# Fitting an antibody to the loops and strands of a DUF6916 protein

A site that mixes hydrophobic side chains, charges and exposed backbone poses a chemical problem: a binder must cover the greasy parts while replacing the hydrogen bonds that polar groups lose when water leaves. The target here, a DUF6916 domain-containing protein from Alphaproteobacteria, presented such a surface to an antibody Fv.

Target sequence: MTQEENEMKTIADLKHDDFSVLIGETFDIGPHQAKLAKVELGPETPDEFRQQFSLTFDCPEGFAGDHNTYALSHEKIGTHAVFMSKVMGSGNKPSLQIIFG

Starting Fv: VH: QVQLQESGPGLVKPSQTLSLTCSFSGFSVSSKDFMFGWIRQPSGKGLEWLAHITGKDKKRYNPSLKSRLTISKDTSKNQVSLKITSVTAADTAVYFCAHIDPVSQNFDYWGQGTLVTVSS VL: DIQMTQSTSSLSASVGDRVTITCRASQSIDNYLNWYQQKPGKAVKLLIYYTNYLQSGVPSRFSGSGSGTDYTLTISSLQQEDFATYFCQQKYSYPPTFGQGTKLEIK

The predicted pose of the binder on its target:
């Protein structure tokens, strides 16, 4: 096995493809759980930058938080401190959004 | 804690090469995860991005100045440098170095800037 | 290149005022817009990224909004230390480009 296959990625190594395969799965966001609803690519970036992308989660019931840093966790990506914003999703339902890049 | 400090010649004559150095602490220029850039500000004007360099030595330049710019790093001194050839009065500016965060890709930490005047 | 325009070059205000600074892009930049604070002789400070995400350590009186080509920085209750020059910057496409700045002065 290669070293990369045995190592958990750091937050700087995570790419949109690491999350695209997890759409529909539940993540831990601090003390809450939220389903990953969407992964969207941003504009093209220079090769030395990771491609910009965003994650949108269904807002969990009872989520009272606002703009803040939360621990985002999933078995396949590990645990990372990410800044997250509560935004307005489809049908005036709130969503949680993370911007990478 | 990331701290950056620019060093430059203060005064440069037209047609000469302007050399700038950015010294920093709180991280290593040899880290594969870090990126640094140079930005300048002519008096009373806006900021202009000049160049950036990565820990993997990937370099990128503002197209409008590309032929005159050279960015480099010195791992032994933990420094990044910028050279601008064939300077004119239009190159008079405050020069900033800035760290680029590997996650957000923002200019998150800047030096205080160093004034360079191009004058005969 | 995407041109960033801050139509107001200077703005006078008093401590306690609500202040709004605007920025316009020459094309849609899809919220890839940052705000910076600059004081003479001091390091430039990142305040807000991606339109409305507050950088760590920045007071909550700062906020951002906007979409498409039009963006706004708001200071809800101006403090003595907030008198400075404010720049917007797009990171939608290379090269990154900045507005000319808006200087916030004591009335």
């Amino acid at each position: 096995m290669t070293q990369e296959e045995n190592e958990m990625k750091t937050i700087a190594d995570l790419k949109h493809d690491d999350f695209s395969v997890l759409i529909g799965e539940t993540f831990d966001i601090g003390p809450h759980q939220a389903k990953l609803a969407k992964v969207e690519l941003g504009p093209e970036t220079p090769d030395e930058f990771r491609q910009q992308f965003s994650l949108t989660f269904d807002c969990p019931e009872g989520f009272a938080g606002d703009h803040n840093t939360y621990a985002l966790s999933h078995e396949k990506i590990g645990t990372h401190a990410v800044f997250m914003s509560k935004v307005m999703g489809s049908g005036n339902k709130p969503s949680l959004q993370i911007i990478f890049g | 804690q990331v701290q950056l400090q620019e060093s430059g010649p203060g005064l440069v004559k037209p047609s000469q090469t302007l050399s700038l150095t950015c010294s920093f602490s709180g991280f290593s220029v040899s880290s594969k995860d870090f990126m640094f850039g140079w930005i300048r500000q002519p008096s009373g004007k806006g900021l202009e991005w000049l160049a950036h360099i990565t820990g993997k030595d990937k370099k990128r330049y503002n197209p409008s100045l590309k032929s005159r710019l050279t960015i480099s790093k010195d791992t032994s001194k933990n420094q990044v440098s910028l050279k601008i050839t064939s300077v004119t009065a239009a190159d008079t500016a405050v020069y900033f170095c800035a760290h680029i965060d590997p996650v957000s890709q923002n200019f998150d930490y800047w030096g205080q800037g160093t004034l360079v005047t191009v004058s005969s | 290149d995407i041109q960033m325009t801050q139509s107001t070059s200077s703005l006078s205000a008093s401590v306690g005022d609500r202040v709004t600074i605007t920025c316009r892009a020459s094309q849609s930049i899809d919220n890839y817009l940052n705000w910076y604070q600059q004081k003479p002789g001091k390091a430039v400070k990142l305040l807000i990224y991606y339109t409305n995400y507050l950088q760590s350590g920045v007071p909550s009186r700062f906020s951002g909004s906007g979409s498409g080509t039009d963006y706004t920085l708001t200071i809800s209750s101006l403090q003595q230390e907030d008198f400075a020059t404010y720049f917007c910057q797009q990171k939608y496409s290379y090269p990154p480009t900045f507005g000319q700045g808006t200087k916030l002065e004591i009335k």

Numbering runs sequentially along each chain, without an antibody scheme. Binder residues are marked heavy or light, and all others belong to the target. Every structure and every effect on binding was computed by a predictive model, and none was measured.

At the start, heavy M35, heavy H52, heavy I100, heavy Q105 and light Y94 surrounded target F49, while CDR-H2 engaged the neighbouring E48. CDR-H3 formed hydrogen bonds with R50 and the terminal G101, and light-chain tyrosines lay against P43, S85 and I99. Each step edited the best design so far, the incumbent, and was compared with it.

## Step 1: light Y53N

Light Y53N outperformed the starting design in silico and became the incumbent. In CDR-L2, the tyrosine had rested against target S85 and I99. Asparagine gave up I99, stayed against S85 and formed hydrogen bonds with both S85 and Q97. These polar strand residues probably suited a compact amide, which can donate and accept hydrogen bonds, better than a large ring.

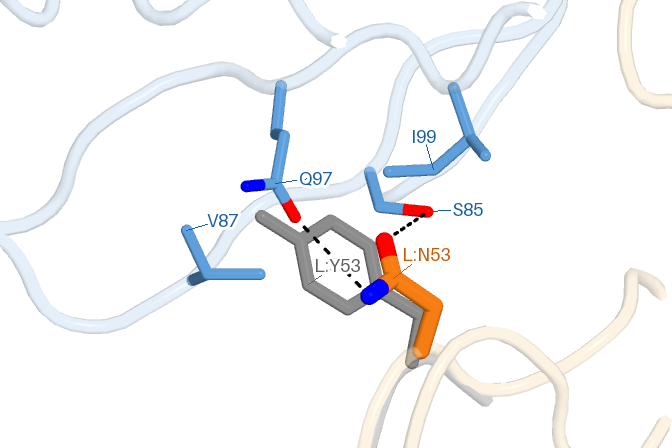
Light Y53N is shown near target S85, V87, Q97 and I99, with the old side chain overlaid in gray, the new one in orange and target residues in blue. The close-ups each come from a single predicted structure, whose polar contacts are dashed; only those that persist from model to model count as bonds in the text.

## Step 2: light S56F

With light S56F, the design tied with the incumbent in silico, and the edit was dropped. Serine at this CDR-L2 position already touched target F83, as did phenylalanine. Pairing two aromatic residues can bury useful surface, but here it brought no predicted gain.

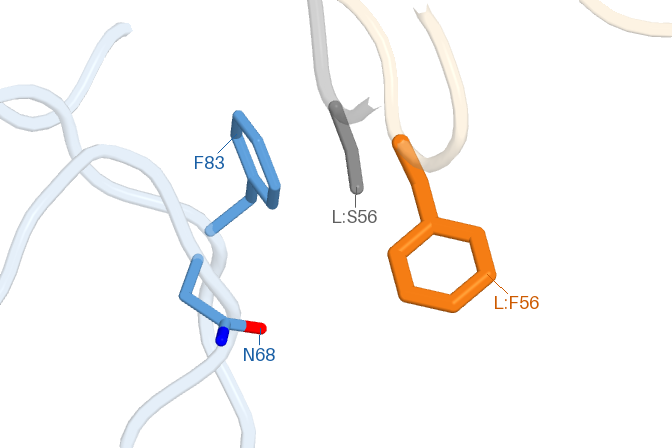
Light S56F is shown with target N68 and F83.

## Step 3: light Y32D

Light Y32D underperformed by a wide margin in silico and was rejected. The CDR-L1 tyrosine had covered target G42, P43 and Q52, where glycine and proline offered good surfaces for a flat ring. The variant could not be placed reliably on the target, so its contacts were unknown. Plausibly, a short, strongly hydrated carboxylate could not replace that cover.

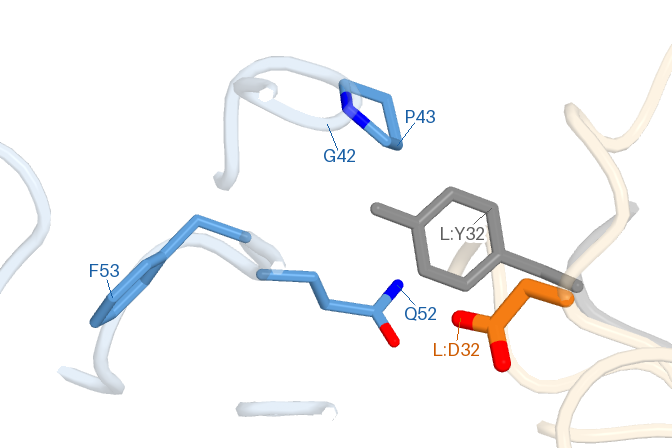
Light Y32D is overlaid on the earlier pose beside target G42, P43 and Q52.

## Step 4: light K91H

In silico, light K91H underperformed heavily, leaving the incumbent in place. This CDR-L3 lysine had used its backbone to hydrogen-bond with target Q52, and the variant yielded no trustworthy arrangement. Histidine has the same backbone, so that bond alone did not explain the loss. In the starting complex, however, the lysine side chain had reached the backbone of target G101, suggesting that its length and positive charge suited the target's chain end.

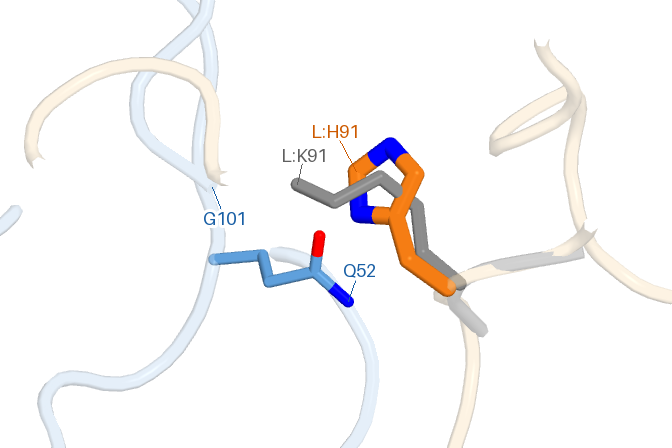
Light K91H is overlaid on the earlier pose near target Q52 and G101.

## Step 5: heavy V103T/S104A

The paired edit heavy V103T/S104A underperformed in silico and was discarded. In CDR-H3, threonine kept valine's contacts with target I11 and F100 and its backbone hydrogen bonds to R50 and G101. Alanine settled against I99, which serine had only grazed, and the backbone of heavy P102 gained a bond to R50. These contacts did not explain the decline. A hydroxyl beside hydrophobic residues may have been costly, but neither edit was tested alone.

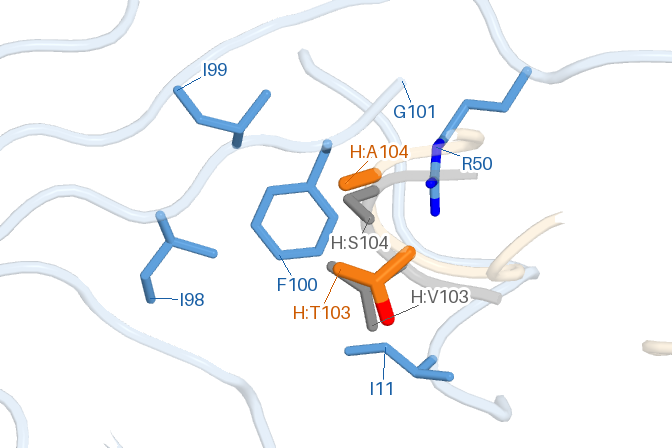
Heavy V103T/S104A is shown among target I11, R50, I99, F100 and G101.

## Step 6: heavy V103Q

Heavy V103Q outperformed the incumbent in silico and replaced it. Glutamine preserved valine's contacts, extended to target V82 and F83, and hydrogen-bonded with the backbone of F83 and I99. Elsewhere, heavy K32 met T10, and heavy P102 gained contact with I11 and a backbone bond to R50. The likely advantage was reach: glutamine's methylenes could lie along hydrophobic residues while its amide satisfied backbone groups in the strands beyond.

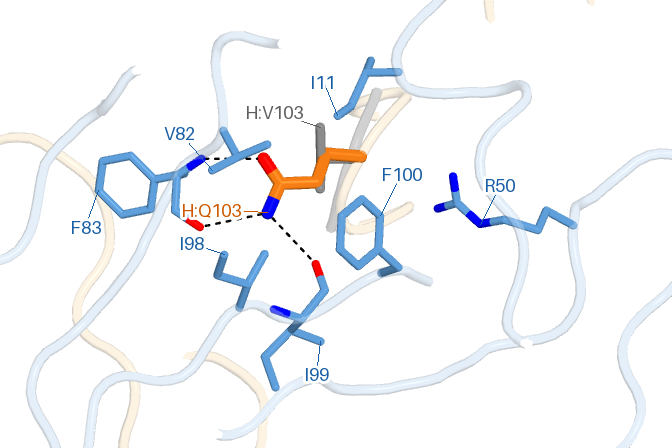
Heavy V103Q is shown with target I11, V82, F83, I99 and F100.

## Step 7: light L54T

Light L54T made no appreciable difference in silico and was not kept. Both residues at this CDR-L2 position leaned on target H67, and threonine added a hydrogen bond from its backbone to S85. An extra bond need not help, since its partners must first give up water.

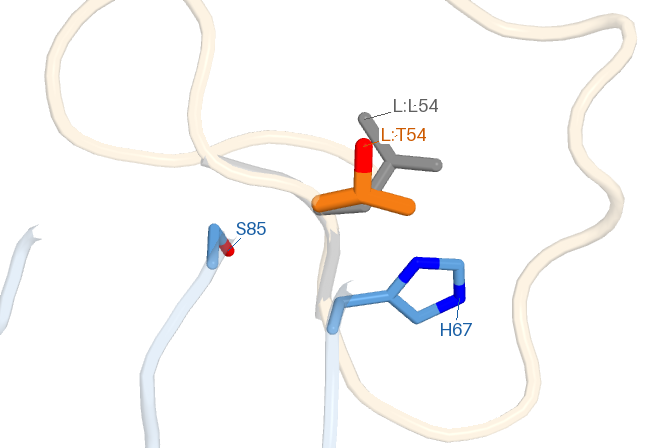
Light L54T is shown beside target H67 and S85.

## Step 8: heavy Q103W

The heavy Q103W variant underperformed severely in silico and was set aside. Glutamine had fitted among target I11, V82, F83 and F100 while bonding to strand backbone; with tryptophan, no dependable complex emerged. The rigid indole was probably too bulky, and it could not reproduce the amide's pairing of donor and acceptor.

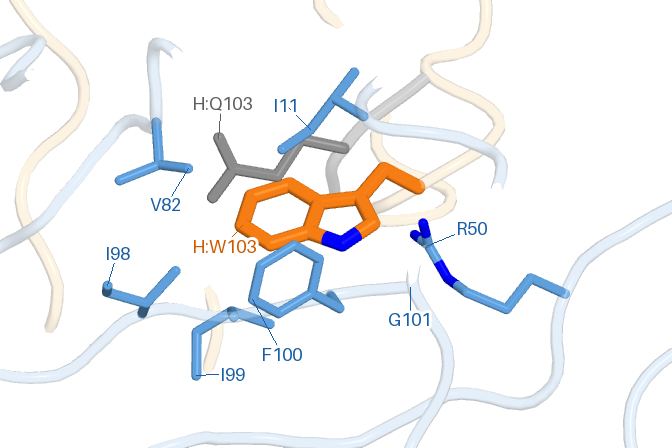
Heavy Q103W is overlaid on the earlier pose among target I11, V82, I99 and F100.

## Step 9: heavy Q105Y

Heavy Q105Y roughly matched the incumbent in silico, so glutamine stayed. Tyrosine at this CDR-H3 position retained the contacts with target F49 and G101 and the hydrogen bond to the R50 backbone, and it also lay against R50. Meanwhile, heavy I100 lost F49, and heavy S104 lost a backbone bond to target G101. Gains and losses may have cancelled.

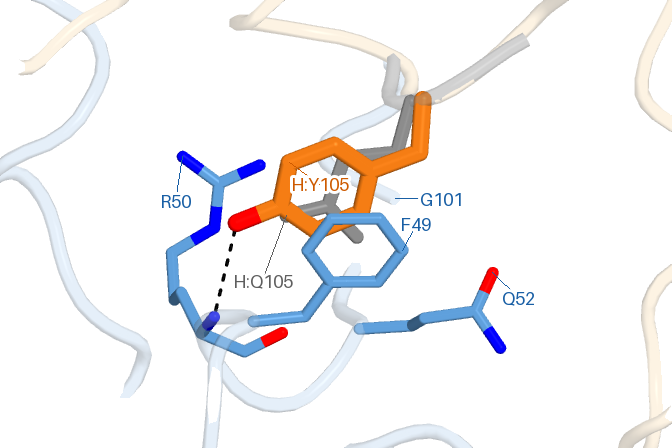
Heavy Q105Y is shown with target F49, R50, Q52 and G101.

## Step 10: heavy S104T/light P96G

Together, heavy S104T/light P96G outperformed the incumbent in silico, and both were carried forward. Threonine in CDR-H3 kept serine's backbone-to-backbone bond with target G101, while light position 96, in CDR-L3, had no lasting target contact before or after. Heavy I100 lost its contact with F49, and light Q55 its backbone bond to H67. The contacts thus left the gain unexplained. Altered loop shape was a possible cause, but neither edit could be credited separately.

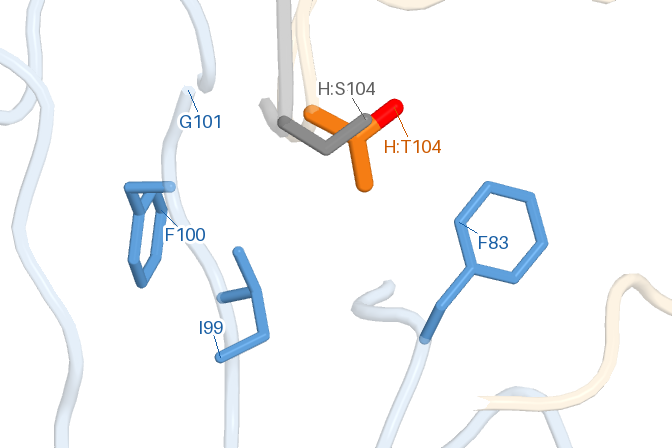
Heavy S104T is shown near target F83, I99, F100 and G101.

## Step 11: heavy R60S

Heavy R60S came out about level in silico and was not adopted. In the incumbent, this CDR-H2 arginine formed a salt bridge with target D47 and touched F49. Serine contacted E48 and F49, while heavy M35 lost F49. The salt bridge apparently contributed little overall, as is common for ion pairs exposed to water.

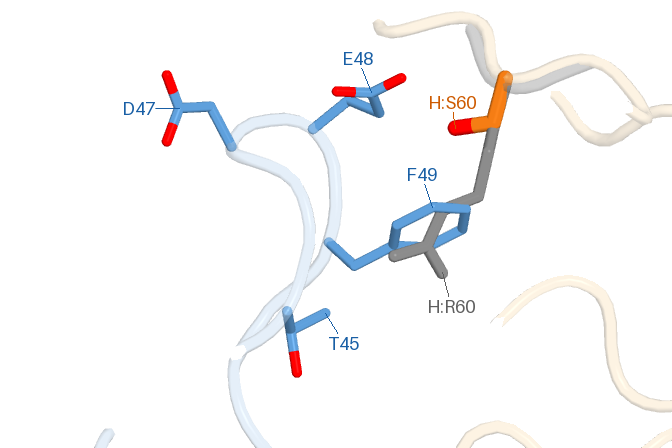
Heavy R60S is shown beside target D47, E48 and F49.

## Step 12: heavy F36A

After heavy F36A, performance in silico was essentially unchanged, and phenylalanine was retained. Neither residue at this CDR-H1 position made persistent contact with the target. Whether the antibody would fold as stably without the ring remained a separate question.

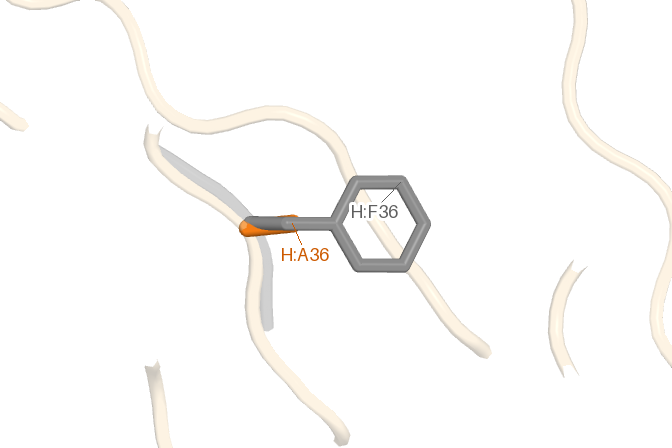
Heavy F36A is shown with no target residue close enough to draw.

## Step 13: light N53D

Light N53D underperformed in silico, so asparagine remained. Its hydrogen bonds to target S85 and Q97 disappeared with the edit, and aspartate only brushed those residues, V87 and I99. Aspartate is nearly the same size, but its side chain is charged and lacks a donor. Taken with the earlier tyrosine, this suggested a preference for a small, neutral amide.

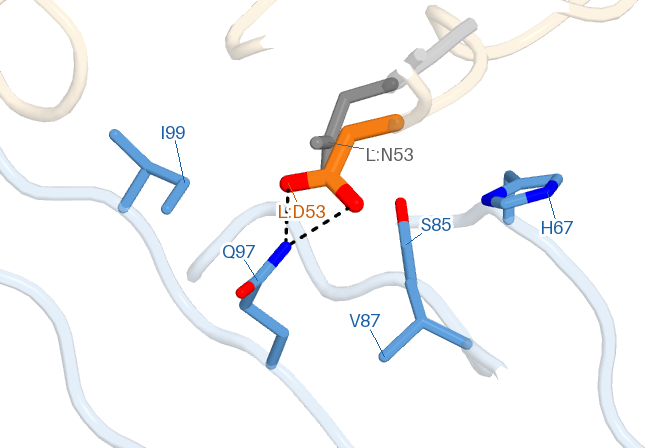
Light N53D is shown with target S85, V87, Q97 and I99.

## Step 14: heavy Q103D

Heavy Q103D greatly underperformed the incumbent in silico and was rejected. Of glutamine's contacts, only the backbone bond with target G101 survived. Heavy D33 also lost its hydrogen bond to T10, and heavy P102 its contact with I11. Aspartate was probably too short to reach the strands, unable to donate to their carbonyls, and costly to bury among hydrophobic residues.

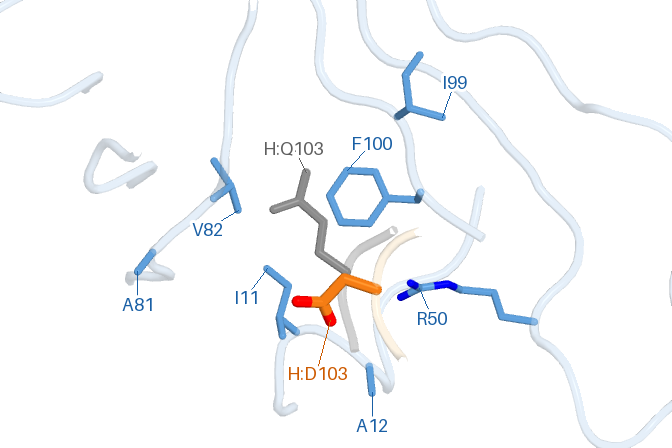
Heavy Q103D is shown among target I11, R50, V82, I99 and F100.

## Step 15: heavy D101G

With heavy D101G, the design outperformed the incumbent in silico and took its place. The CDR-H3 aspartate had lain against target F83. Glycine made no stable target contact, while light Q55 regained its backbone bond to H67. Removing a charge beside an aromatic ring may have lowered the cost of shedding water, or glycine may have let the loop settle differently.

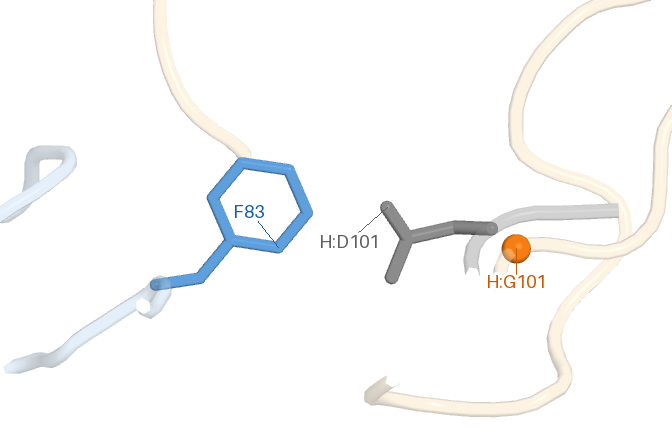
Heavy D101G is shown beside target F83.

## The resulting design

The best design combined heavy D101G/V103Q/S104T with light Y53N/P96G. It far outperformed the starting Fv in silico, and its interface was predicted with confidence.

Final Fv: VH: QVQLQESGPGLVKPSQTLSLTCSFSGFSVSSKDFMFGWIRQPSGKGLEWLAHITGKDKKRYNPSLKSRLTISKDTSKNQVSLKITSVTAADTAVYFCAHIGPQTQNFDYWGQGTLVTVSS VL: DIQMTQSTSSLSASVGDRVTITCRASQSIDNYLNWYQQKPGKAVKLLIYYTNNLQSGVPSRFSGSGSGTDYTLTISSLQQEDFATYFCQQKYSYPGTFGQGTKLEIK

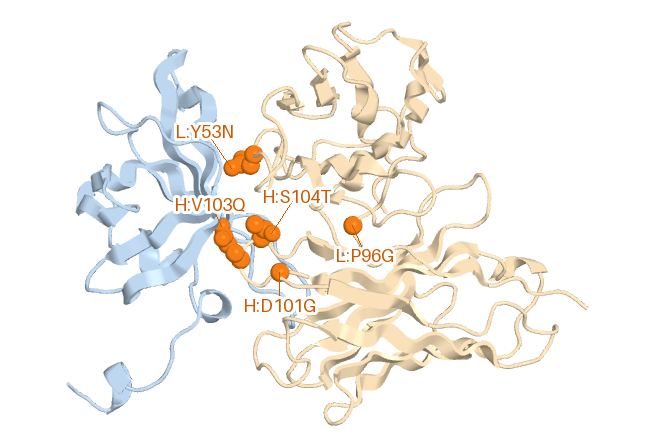
The whole final complex is shown with the target in pale blue, the binder in pale orange and the side chains that differ from the start as orange spheres.

## What this target wants from a binder

The predictions favored neutral amides facing the target's strands: glutamine at heavy 103, reaching the backbone of F83 and I99, and asparagine at light 53, pairing with S85 and Q97. They also favored keeping tyrosine at light 32 over P43 and lysine at light 91 near the target's chain end, although each faced only one alternative. Glycine was preferred to aspartate at heavy 101, and heavy T104 with light G96 was supported only as a pair.

Target E48 and F49 stayed surrounded in the modelled complex, but heavy 60 and heavy 105 each tolerated a substitution there, and new aromatic rings at light 56 or heavy 105 gained nothing. The predictions argued against aspartate at light 32, light 53 or heavy 103, histidine at light 91, and the bulk of tryptophan at heavy 103.